The surface this binder covers is a stretch of beta strands, with neighbouring loops and parts of two helices. It mixes aromatic and aliphatic side chains with charged ones. It belongs to the target, a DUF3293 domain-containing protein from Polynucleobacter, of which the sequence here may be just one domain.

Target sequence: MNFQRIYQKAHYSVLVPSVSGQDIELGFRIDESNQQIEELLTKHQRSTACFITASNPNGQRIDEQKNEARMKELETFIQEKQLPYYFGQGGDPKGAWIEKSLLVVGIELGDADQLARHFEQNAIVWLQRGLAPALRWYI

The binder is a nanobody (VHH), numbered sequentially along its chain rather than by an antibody scheme.

Starting design: QVQLQESGGGLVQAGGSLRLSCAASGSISSLYTMTWYRQAPGKQREWVATMFGAVTTDYASSVEGRFTLSRDNAKNTVYLQMNSLKPEDTAVYYCNLATWSGSYWGQGTQVTVSS

Backbone model:
């Protein structure tokens, strides 16, 4: 399976409740600059974020209960770091697959790497102010 | 299938305090966030504060130090303690609960701060 091609073509999205009283789906793609991501970072006065899942280790689907437990463990780490987060998903643009994810705002790169390795993830999306979303690989 | 009910609004003199509640009922995800927004007459709705999960909070600069979020997990309720209220805090206050499946809004509760 060519994960590099799959993740490069994926659509990533984050649910952000809007000040207008309607939810905004904040969508982004790898290597495409995104002003909404810049605005979200600015809102939190942060320069970095990661888009990460604890689900489906090694890119292998597992049962939903195990994935729920893994996502709860991920949230526990984020709570210990006192970081803001948003609910998101990554997936095929045509809907062939969808994976629950979190956008973790203000996380340090070393912590993001530790989480990715702990949850056996092939990659994360790394976000930095002024840069387009980028894949960061662990395989 | 989540319903939100705000309460605790009312009329208070400047310098006073109110505690708003946002109670959630129905089928609630084990992971969720709660956000307070407010809308003054003739103005855009603005973000006030967010509780991310059980302990992490963030506040708008205009309310930081005066407003405090807390949570009662047994009741699925988030509280907004509002101290040192100013006339500029007058607004309808709305709560929002966000999950994987989307977000839910309450109907709002009026807060009026008189000078």
């Amino acid at each position: 399976m060519n994960f590099q091609r799959i993740y490069q073509k994926a659509h990533y999205s984050v649910l952000v409740p809007s000040v207008s009283g309607q939810d905004i789906e904040l969508g982004f793609r790898i290597d495409e600059s995104n002003q909404q991501i810049e605005e979200l970072l600015t809102k939190h006065q942060r320069s970095t974020a990661c888009f990460i899942t604890a689900s489906n280790p090694n890119g292998q689907r597992i049962d939903e209960q195990k994935n729920e437990a893994r996502m709860k463990e991920l949230e526990t780490f984020i709570q210990e770091k006192q970081l803001p987060y948003y609910f998101g998903q990554g997936g095929d643009p045509k809907g062939a697959w969808i994976e629950k994810s979190l956008l973790v705002v203000g996380i340090e790169l070393g912590d993001a790497d530790q989480l990715a390795r702990h949850f056996e993830q092939n990659a994360i999306v790394w976000l930095q102010r002024g840069l387009a979303p980028a894949l960061r690989w662990y395989i | 299938q989540v319903q939100l009910q705000e309460s605790g609004g009312g009329l208070v003199q400047a310098g006073g305090s109110l505690r708003l509640s946002c109670a959630a009922s129905g089928s609630i995800s084990s992971l969720y966030t709660m956000t307070w927004y407010r809308q003054a007459p003739g103005k855009q709705r603005e973000w006030v504060a967010t509780m991310f999960g059980a302990v992490t909070t963030d506040y708008a600069s205009s309310v930081e130090g005066r407003f405090t979020l807390s949570r009662d997990n047994a009741k699925n309720t988030v509280y907004l303690q509002m101290n040192s209220l100013k006339p500029e805090d007058t607004a309808v206050y709305y709560c929002n609960l966000a999950t994987w499946s989307g977000s839910y809004w309450g109907q709002g509760t009026q807060v009026t701060v008189s000078s």

Every structure and binding effect here is a model's prediction, presumably a reasonable guess but never a measurement. Each variant adds a mutation to the reference, the best design so far, and is compared with it. The starting design is the first reference.

## Variant 1: Trp100Ile

Q: The binder's Trp100, in CDR3, rests against the target's Met71, Phe87, Lys100 and Leu102. What happens with isoleucine there?

A: The result is a large predicted loss, and the reference stays. The model cannot place this variant with confidence. Isoleucine is hydrophobic too, but its short, branched shape probably cannot cover the patch as a flat ring does.

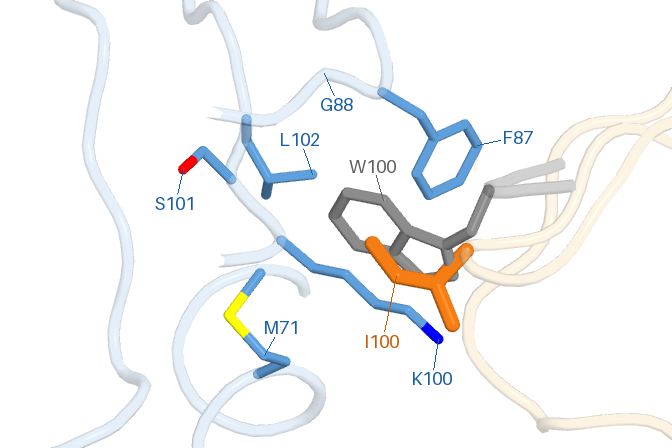
Trp100Ile near the target's Met71, Phe87, Lys100 and Leu102, with the old side chain in gray, the new one in orange and target residues in blue. Throughout, dashed lines are the polar contacts of just the one model drawn; the discussion ignores those that don't recur across predictions.

## Variant 2: Asp58Tyr

Q: Asp58, in CDR2, hydrogen-bonds to the target's His44, on a helix. How does tyrosine fare in its place?

A: Computed binding goes down sharply, so the mutation is dropped. No reliable arrangement of the complex emerges. A small acid plausibly suits the target's His44 and neighbouring Lys43 better than a bulky, neutral ring.

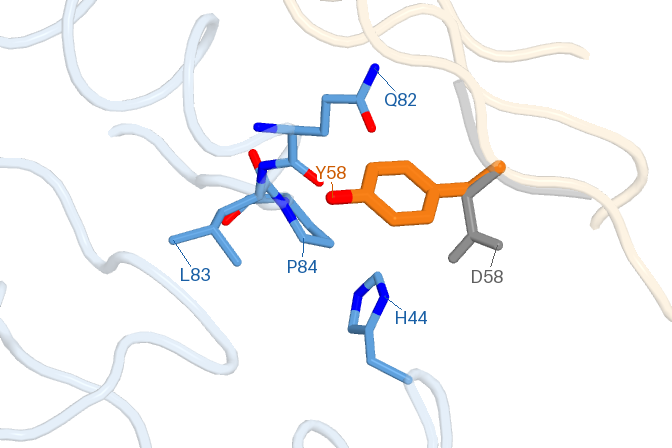
Asp58Tyr laid onto the reference's pose, near the target's His44, Gln82, Leu83 and Pro84.

## Variant 3: Phe52Leu

Q: Phe52, in CDR2, lies against the target's Pro84, Tyr85 and Tyr86, and its backbone hydrogen-bonds to Gln79. What does leucine do here?

A: By the model, the variant is far less likely to bind, and it is discarded. Its position on the target is uncertain. Aromatic rings fit well against proline and tyrosine, and leucine probably lacks the broad face needed.

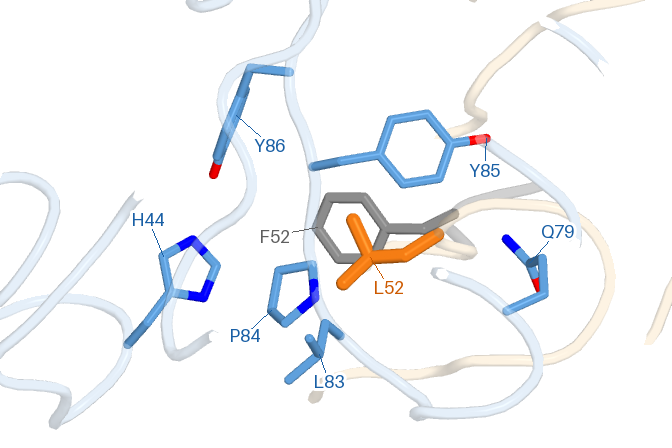
Phe52Leu overlaid on the reference's pose, with the target's Pro84, Tyr85 and Tyr86.

## Variant 4: Tyr32Arg

Q: Tyr32, in CDR1, only grazes the target's Tyr85 and Phe87. What follows from changing it to arginine?

A: The variant underperforms badly in silico and is set aside, with no dependable binding geometry. Such faint contacts do not explain so large an effect, though the tyrosine may help shape the binder's own loops.

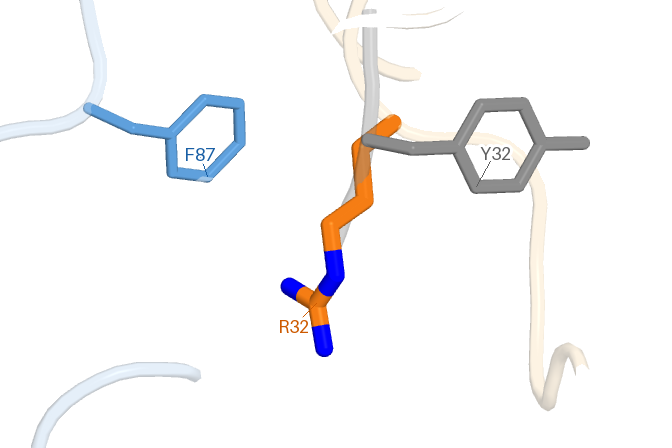
Tyr32Arg laid onto the reference's pose, beside the target's Phe87.

## Variant 5: Thr99Leu

Q: Thr99, in CDR3, makes light contact with the target's Leu15 and Phe87. How does the larger, more hydrophobic leucine compare?

A: It brings a large predicted loss and is not kept. The model finds no convincing fit, and the old contacts say little about why. Threonine may support the loop shape that presents the binder's Trp100.

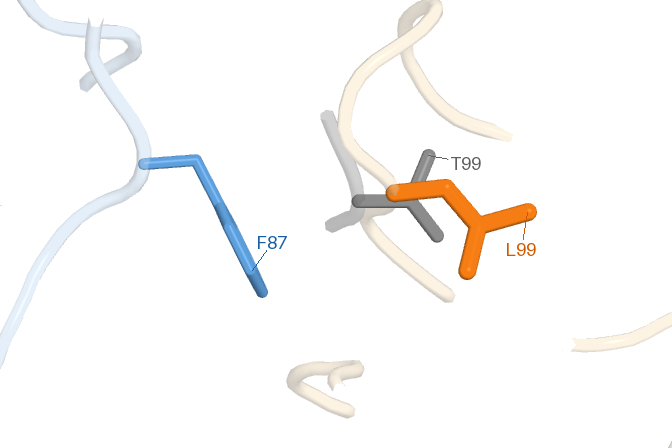
Thr99Leu beside the target's Phe87.

## Variant 6: Phe52Gln

Q: The binder's Phe52 covers the target's Pro84, Tyr85 and Tyr86. What if it becomes glutamine?

A: Computed binding goes down steeply, and phenylalanine stays. The two chains have no trustworthy arrangement. A flexible, polar amide is probably a poor substitute for a rigid ring against this largely nonpolar patch.

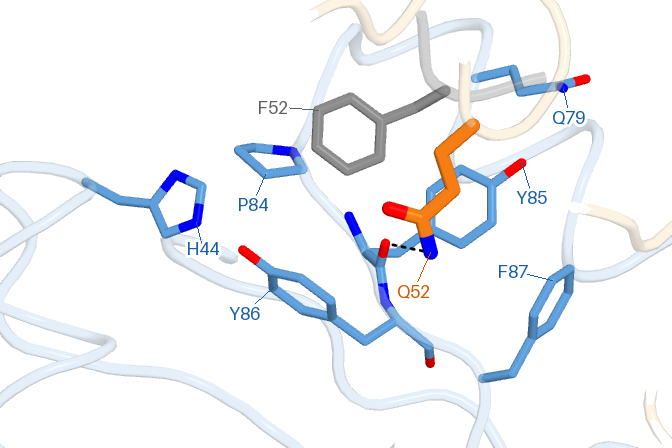
Phe52Gln near the target's Gln79, Pro84, Tyr85 and Tyr86.

## Variant 7: Tyr32Met

Q: The binder's Tyr32 brushes the target's Tyr85 and Phe87. How does methionine do in that spot?

A: This variant is less likely to bind, by the model, and is dropped, though it fares better than the arginine did. Met32 skims the same residues plus the target's Glu75. Its neighbours give up contacts: Leu31 with the target's Lys72, and Thr33 with Tyr85 and Phe87. This suggests that the tyrosine holds CDR1 in position.

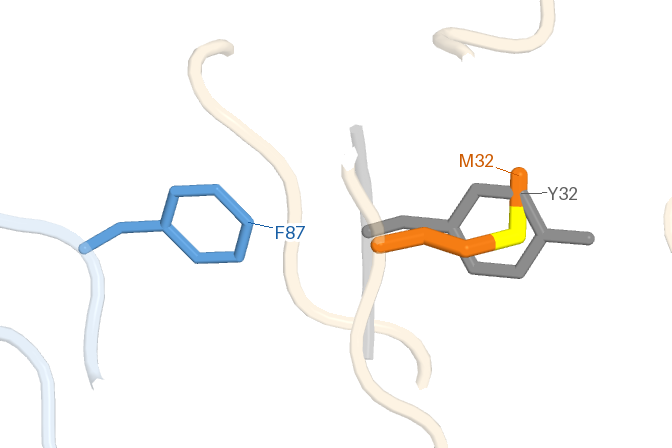
Tyr32Met next to the target's Phe87.

## Variant 8: Trp100Tyr

Q: The binder's Trp100 sits among the target's Met71, Phe87, Lys100 and Leu102. What comes of swapping one aromatic residue for another, tyrosine?

A: The predicted loss is large, and the reference is unchanged. The model settles on no clear complex. Being aromatic is apparently not enough, perhaps because tyrosine's hydroxyl points into nonpolar surroundings without a hydrogen-bond partner.

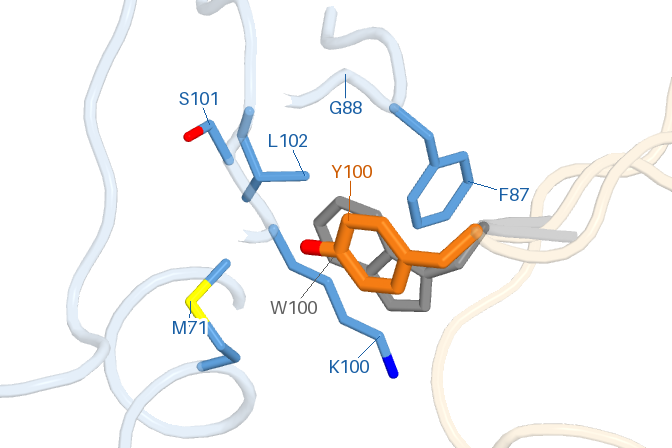
Trp100Tyr among the target's Met71, Phe87, Lys100 and Leu102.

## Variant 9: Gly53Thr

Q: Gly53, in CDR2, hydrogen-bonds through its backbone to the target's Tyr85. What is the effect of threonine?

A: The variant underperforms by a wide margin in silico and goes no further. Its placement is unreliable. Glycine allows close approach and unusual backbone angles, and a branched side chain could interfere with either.

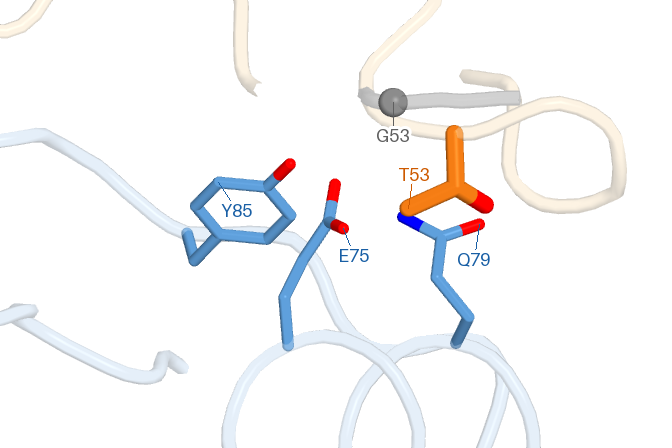
Gly53Thr overlaid on the reference's pose, near the target's Glu75, Gln79 and Tyr85.

## Variant 10: Ser30Gly

Q: Ser30, in CDR1, makes a backbone hydrogen bond to the target's Lys72, on a helix. What happens with glycine instead?

A: Computed binding goes up, and this variant becomes the reference. Gly30 has no lasting contact with the target, and the binder's framework residue Arg45 loses its contact with the target's Gly21. The contacts therefore do not explain the gain. Extra backbone freedom may let CDR1 settle more comfortably.

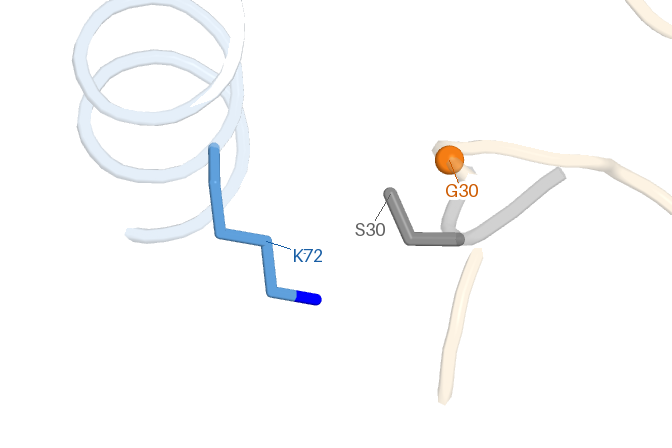
Ser30Gly near the target's Lys72.

## Variant 11: Leu31Tyr

Q: Leu31, in CDR1, nestles against the target's Lys72, Glu75 and Phe87, where helix and strand meet. How does tyrosine perform?

A: The model rates it much less likely to bind, so leucine stays. Tyr31 lies along the target's helix, touching Glu75 and Gln79 and hydrogen-bonding to Thr76, but leaves Phe87. The binder's Thr33 also loses the target's Tyr85 and Phe87, and Thr56 loses a backbone bond to Gln79. A few contacts form elsewhere, but they probably cannot make up for CDR1 moving off the aromatic strand.

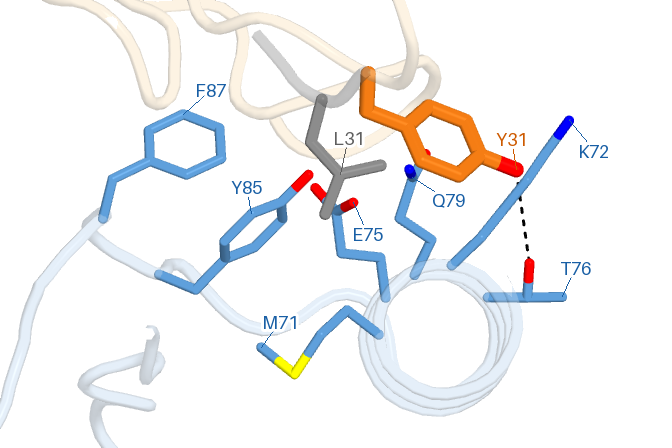
Leu31Tyr with the target's Lys72, Glu75, Thr76, Gln79 and Phe87.

## Variant 12: Ser103Asn

Q: Ser103, in CDR3, hydrogen-bonds to the target's Asp23 through both backbone and side chain. What does asparagine, also polar, do here?

A: It gives a large predicted loss and is discarded. The model offers no firm picture of the complex. The paired bonds probably depend on serine's short reach, which a longer amide would not reproduce.

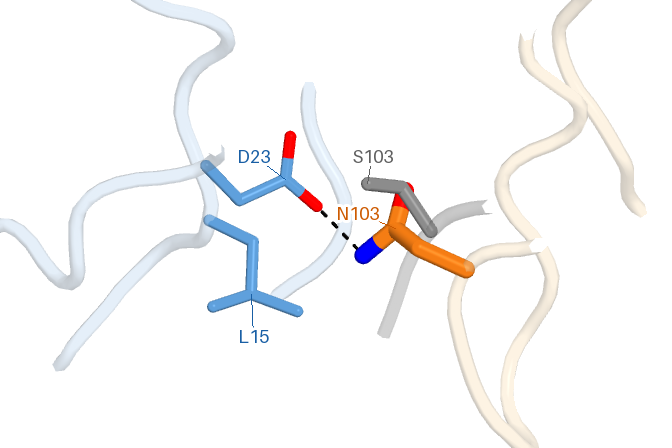
Ser103Asn near the target's Leu15 and Asp23.

## Variant 13: Ala98Arg

Q: Ala98, in CDR3, just reaches the target's Phe87. How does the design respond to a long, positively charged arginine?

A: The variant outperforms the reference in silico and replaces it, carrying Gly30 along. Arg98 forms a salt bridge with the target's Asp23 and lies against Phe87. The likely advantage is that its carbon chain covers the ring while its charged tip reaches the acid.

Other contacts shift too. The binder's Leu31 gains the target's Gln79 and Tyr85 and a backbone bond to Glu75. Its Thr33 loses Phe87, and its Phe52 and Val55 lose their backbone bonds to Gln79.

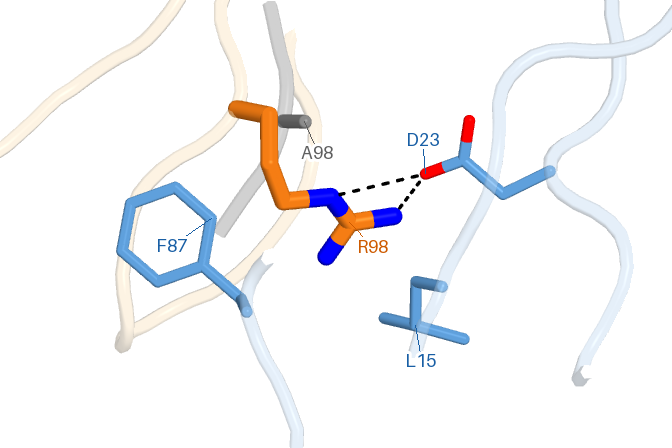
Ala98Arg with the target's Leu15, Asp23 and Phe87.

## Variant 14: Phe52Trp

Q: In the current reference, the binder's Phe52 touches the target's His44, Pro84, Tyr85 and Tyr86. What does the bigger ring system of tryptophan bring?

A: Computed binding goes down a long way, and the mutation is dropped. Trp52 touches the same residues, but the binder's Asp58 loses a salt bridge with the target's Lys43. The framework residues Tyr37 and Trp47 gain contacts with the target's Ser20 and Val19, respectively. The extra bulk may push the binder into a poorer position.

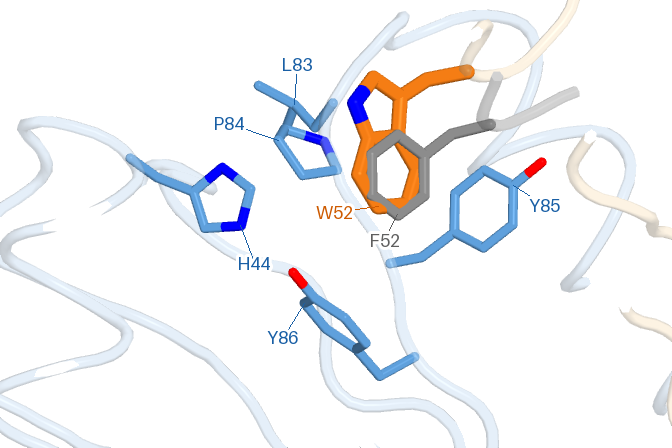
Phe52Trp against the target's His44, Pro84, Tyr85 and Tyr86.

## Variant 15: Phe52Tyr

Q: Tyrosine adds a hydroxyl to the binder's Phe52, which meets the target's His44, Pro84, Tyr85 and Tyr86. What difference does that make?

A: This is a predicted loss, milder than with tryptophan, and phenylalanine is retained. Tyr52 keeps the other contacts but hydrogen-bonds to Tyr86 instead of packing against it, and the binder's Trp100 loses the target's Ser101. The new bond may not repay the cost of taking a hydroxyl out of water and disturbing the fit.

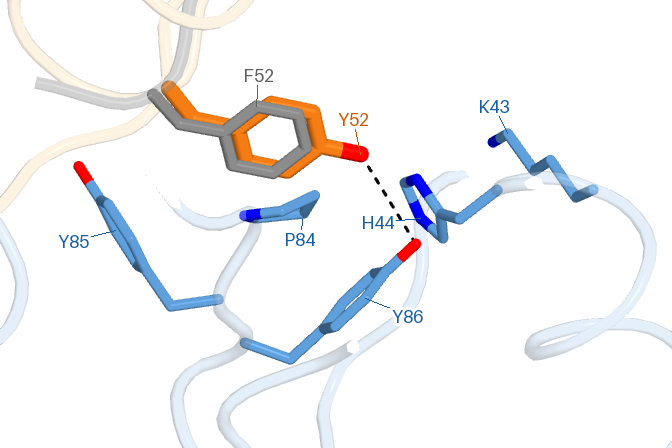
Phe52Tyr near the target's His44, Pro84, Tyr85 and Tyr86.

## Variant 16: Phe52Ile

Q: How does isoleucine do in place of the binder's Phe52, against the target's His44, Pro84, Tyr85 and Tyr86?

A: It is far less likely to bind, by the model, and is not adopted. No credible docking geometry appears. As with leucine, hydrophobicity alone seems insufficient, and the site probably needs a flat ring of about phenylalanine's size.

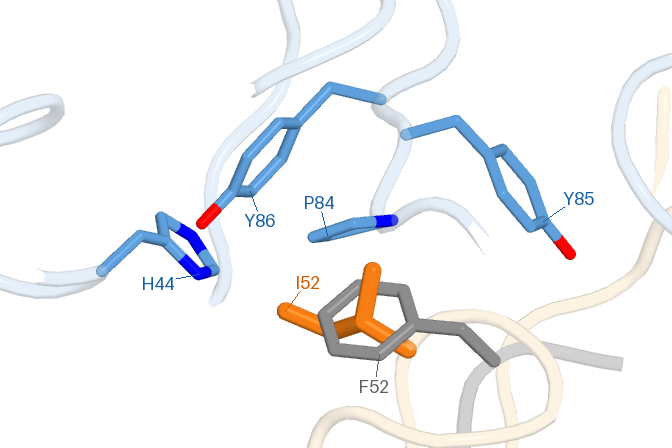
Phe52Ile beside the target's His44, Pro84, Tyr85 and Tyr86.

## Variant 17: Thr56Ile

Q: Thr56, in CDR2, leans on the target's loop at Gln82, Leu83 and Pro84, and hydrogen-bonds to the backbone of Gln82. What happens with isoleucine, which is similarly branched?

A: The variant underperforms in silico, so threonine stays. Ile56 touches the same loop residues but has no hydroxyl to make the hydrogen bond. Losing that bond is the likeliest cause.

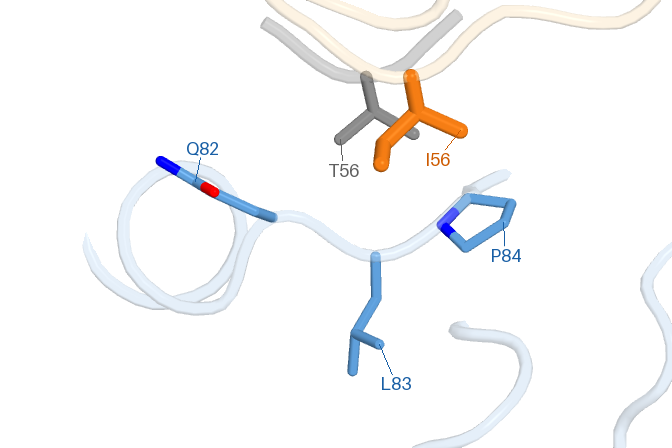
Thr56Ile with the target's Gln82, Leu83 and Pro84.

## Variant 18: Trp100Phe

Q: The binder's Trp100 now contacts the target's Met71, Phe87, Lys100, Ser101 and Leu102, and hydrogen-bonds to Glu75. How does phenylalanine compare?

A: It yields a predicted gain and becomes the reference. Phe100 keeps the packing but gives up the hydrogen bond. CDR1 shifts as well: Gly30 makes a backbone bond to the target's Glu68, while Leu31 gains Met71 and Lys72 and loses Gln79, Tyr85 and its bond to Glu75.

A smaller ring may let CDR1 settle against the helix, while keeping the flat face that isoleucine lacks and avoiding tyrosine's hydroxyl. Those two were tried on the starting design, however, so the comparison is imperfect.

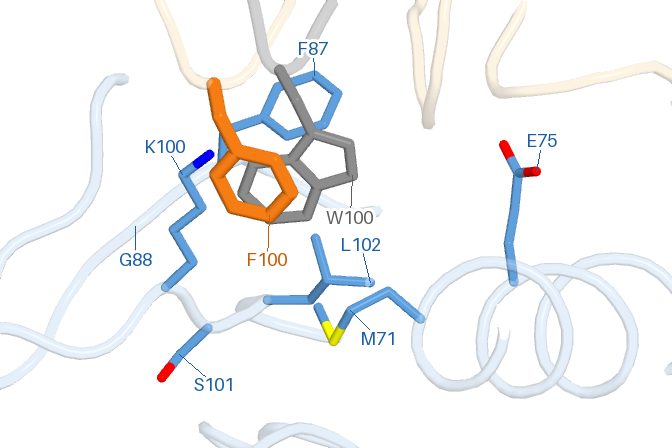
Trp100Phe among the target's Met71, Glu75, Phe87, Lys100, Ser101 and Leu102.

## The resulting design

The best design overall combines Ser30Gly, Ala98Arg and Trp100Phe. It shows a large predicted gain over the start, and the model is confident in its interface.

Final design: QVQLQESGGGLVQAGGSLRLSCAASGSISGLYTMTWYRQAPGKQREWVATMFGAVTTDYASSVEGRFTLSRDNAKNTVYLQMNSLKPEDTAVYYCNLRTFSGSYWGQGTQVTVSS

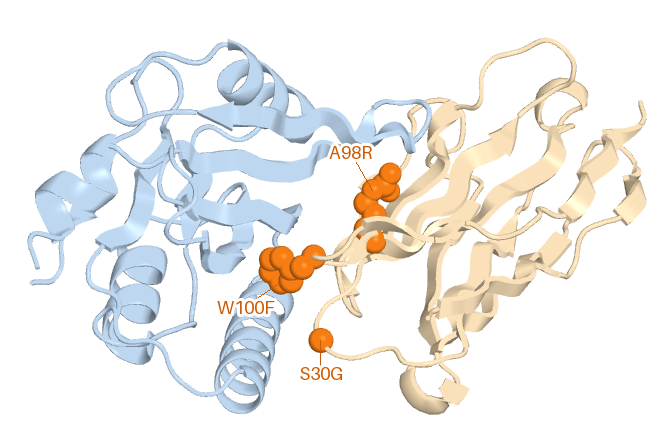
The whole final complex, with the target in pale blue, the binder in pale orange and side chains that differ from the start as orange spheres.

## What this target wants

The predictions favor a plain aromatic ring on each of two patches. The binder's Phe52 covers the target's Pro84, Tyr85 and Tyr86, while its Phe100 covers Met71, Phe87 and Leu102. Leu31 supplies a compact hydrophobic side chain between the target's helix and Phe87.

Around these, the model favors well-matched polar partners: the binder's Arg98 and Ser103 for the target's Asp23, Asp58 for Lys43 or His44, and Thr56 for the loop at Gln82. It also prefers glycine at binder positions 30 and 53, and retaining Tyr32 and Thr99 despite their light contacts. The framework residues Tyr37, Arg45, Trp47 and Trp105 meet the target from Val19 to Gly21, but their preferences are untested.

The changes to avoid, by these predictions, are non-aromatic side chains or tyrosine at binder positions 52 and 100, bulkier rings at 31 and 52, and replacements that disturb the polar pairings at 56, 58 and 103.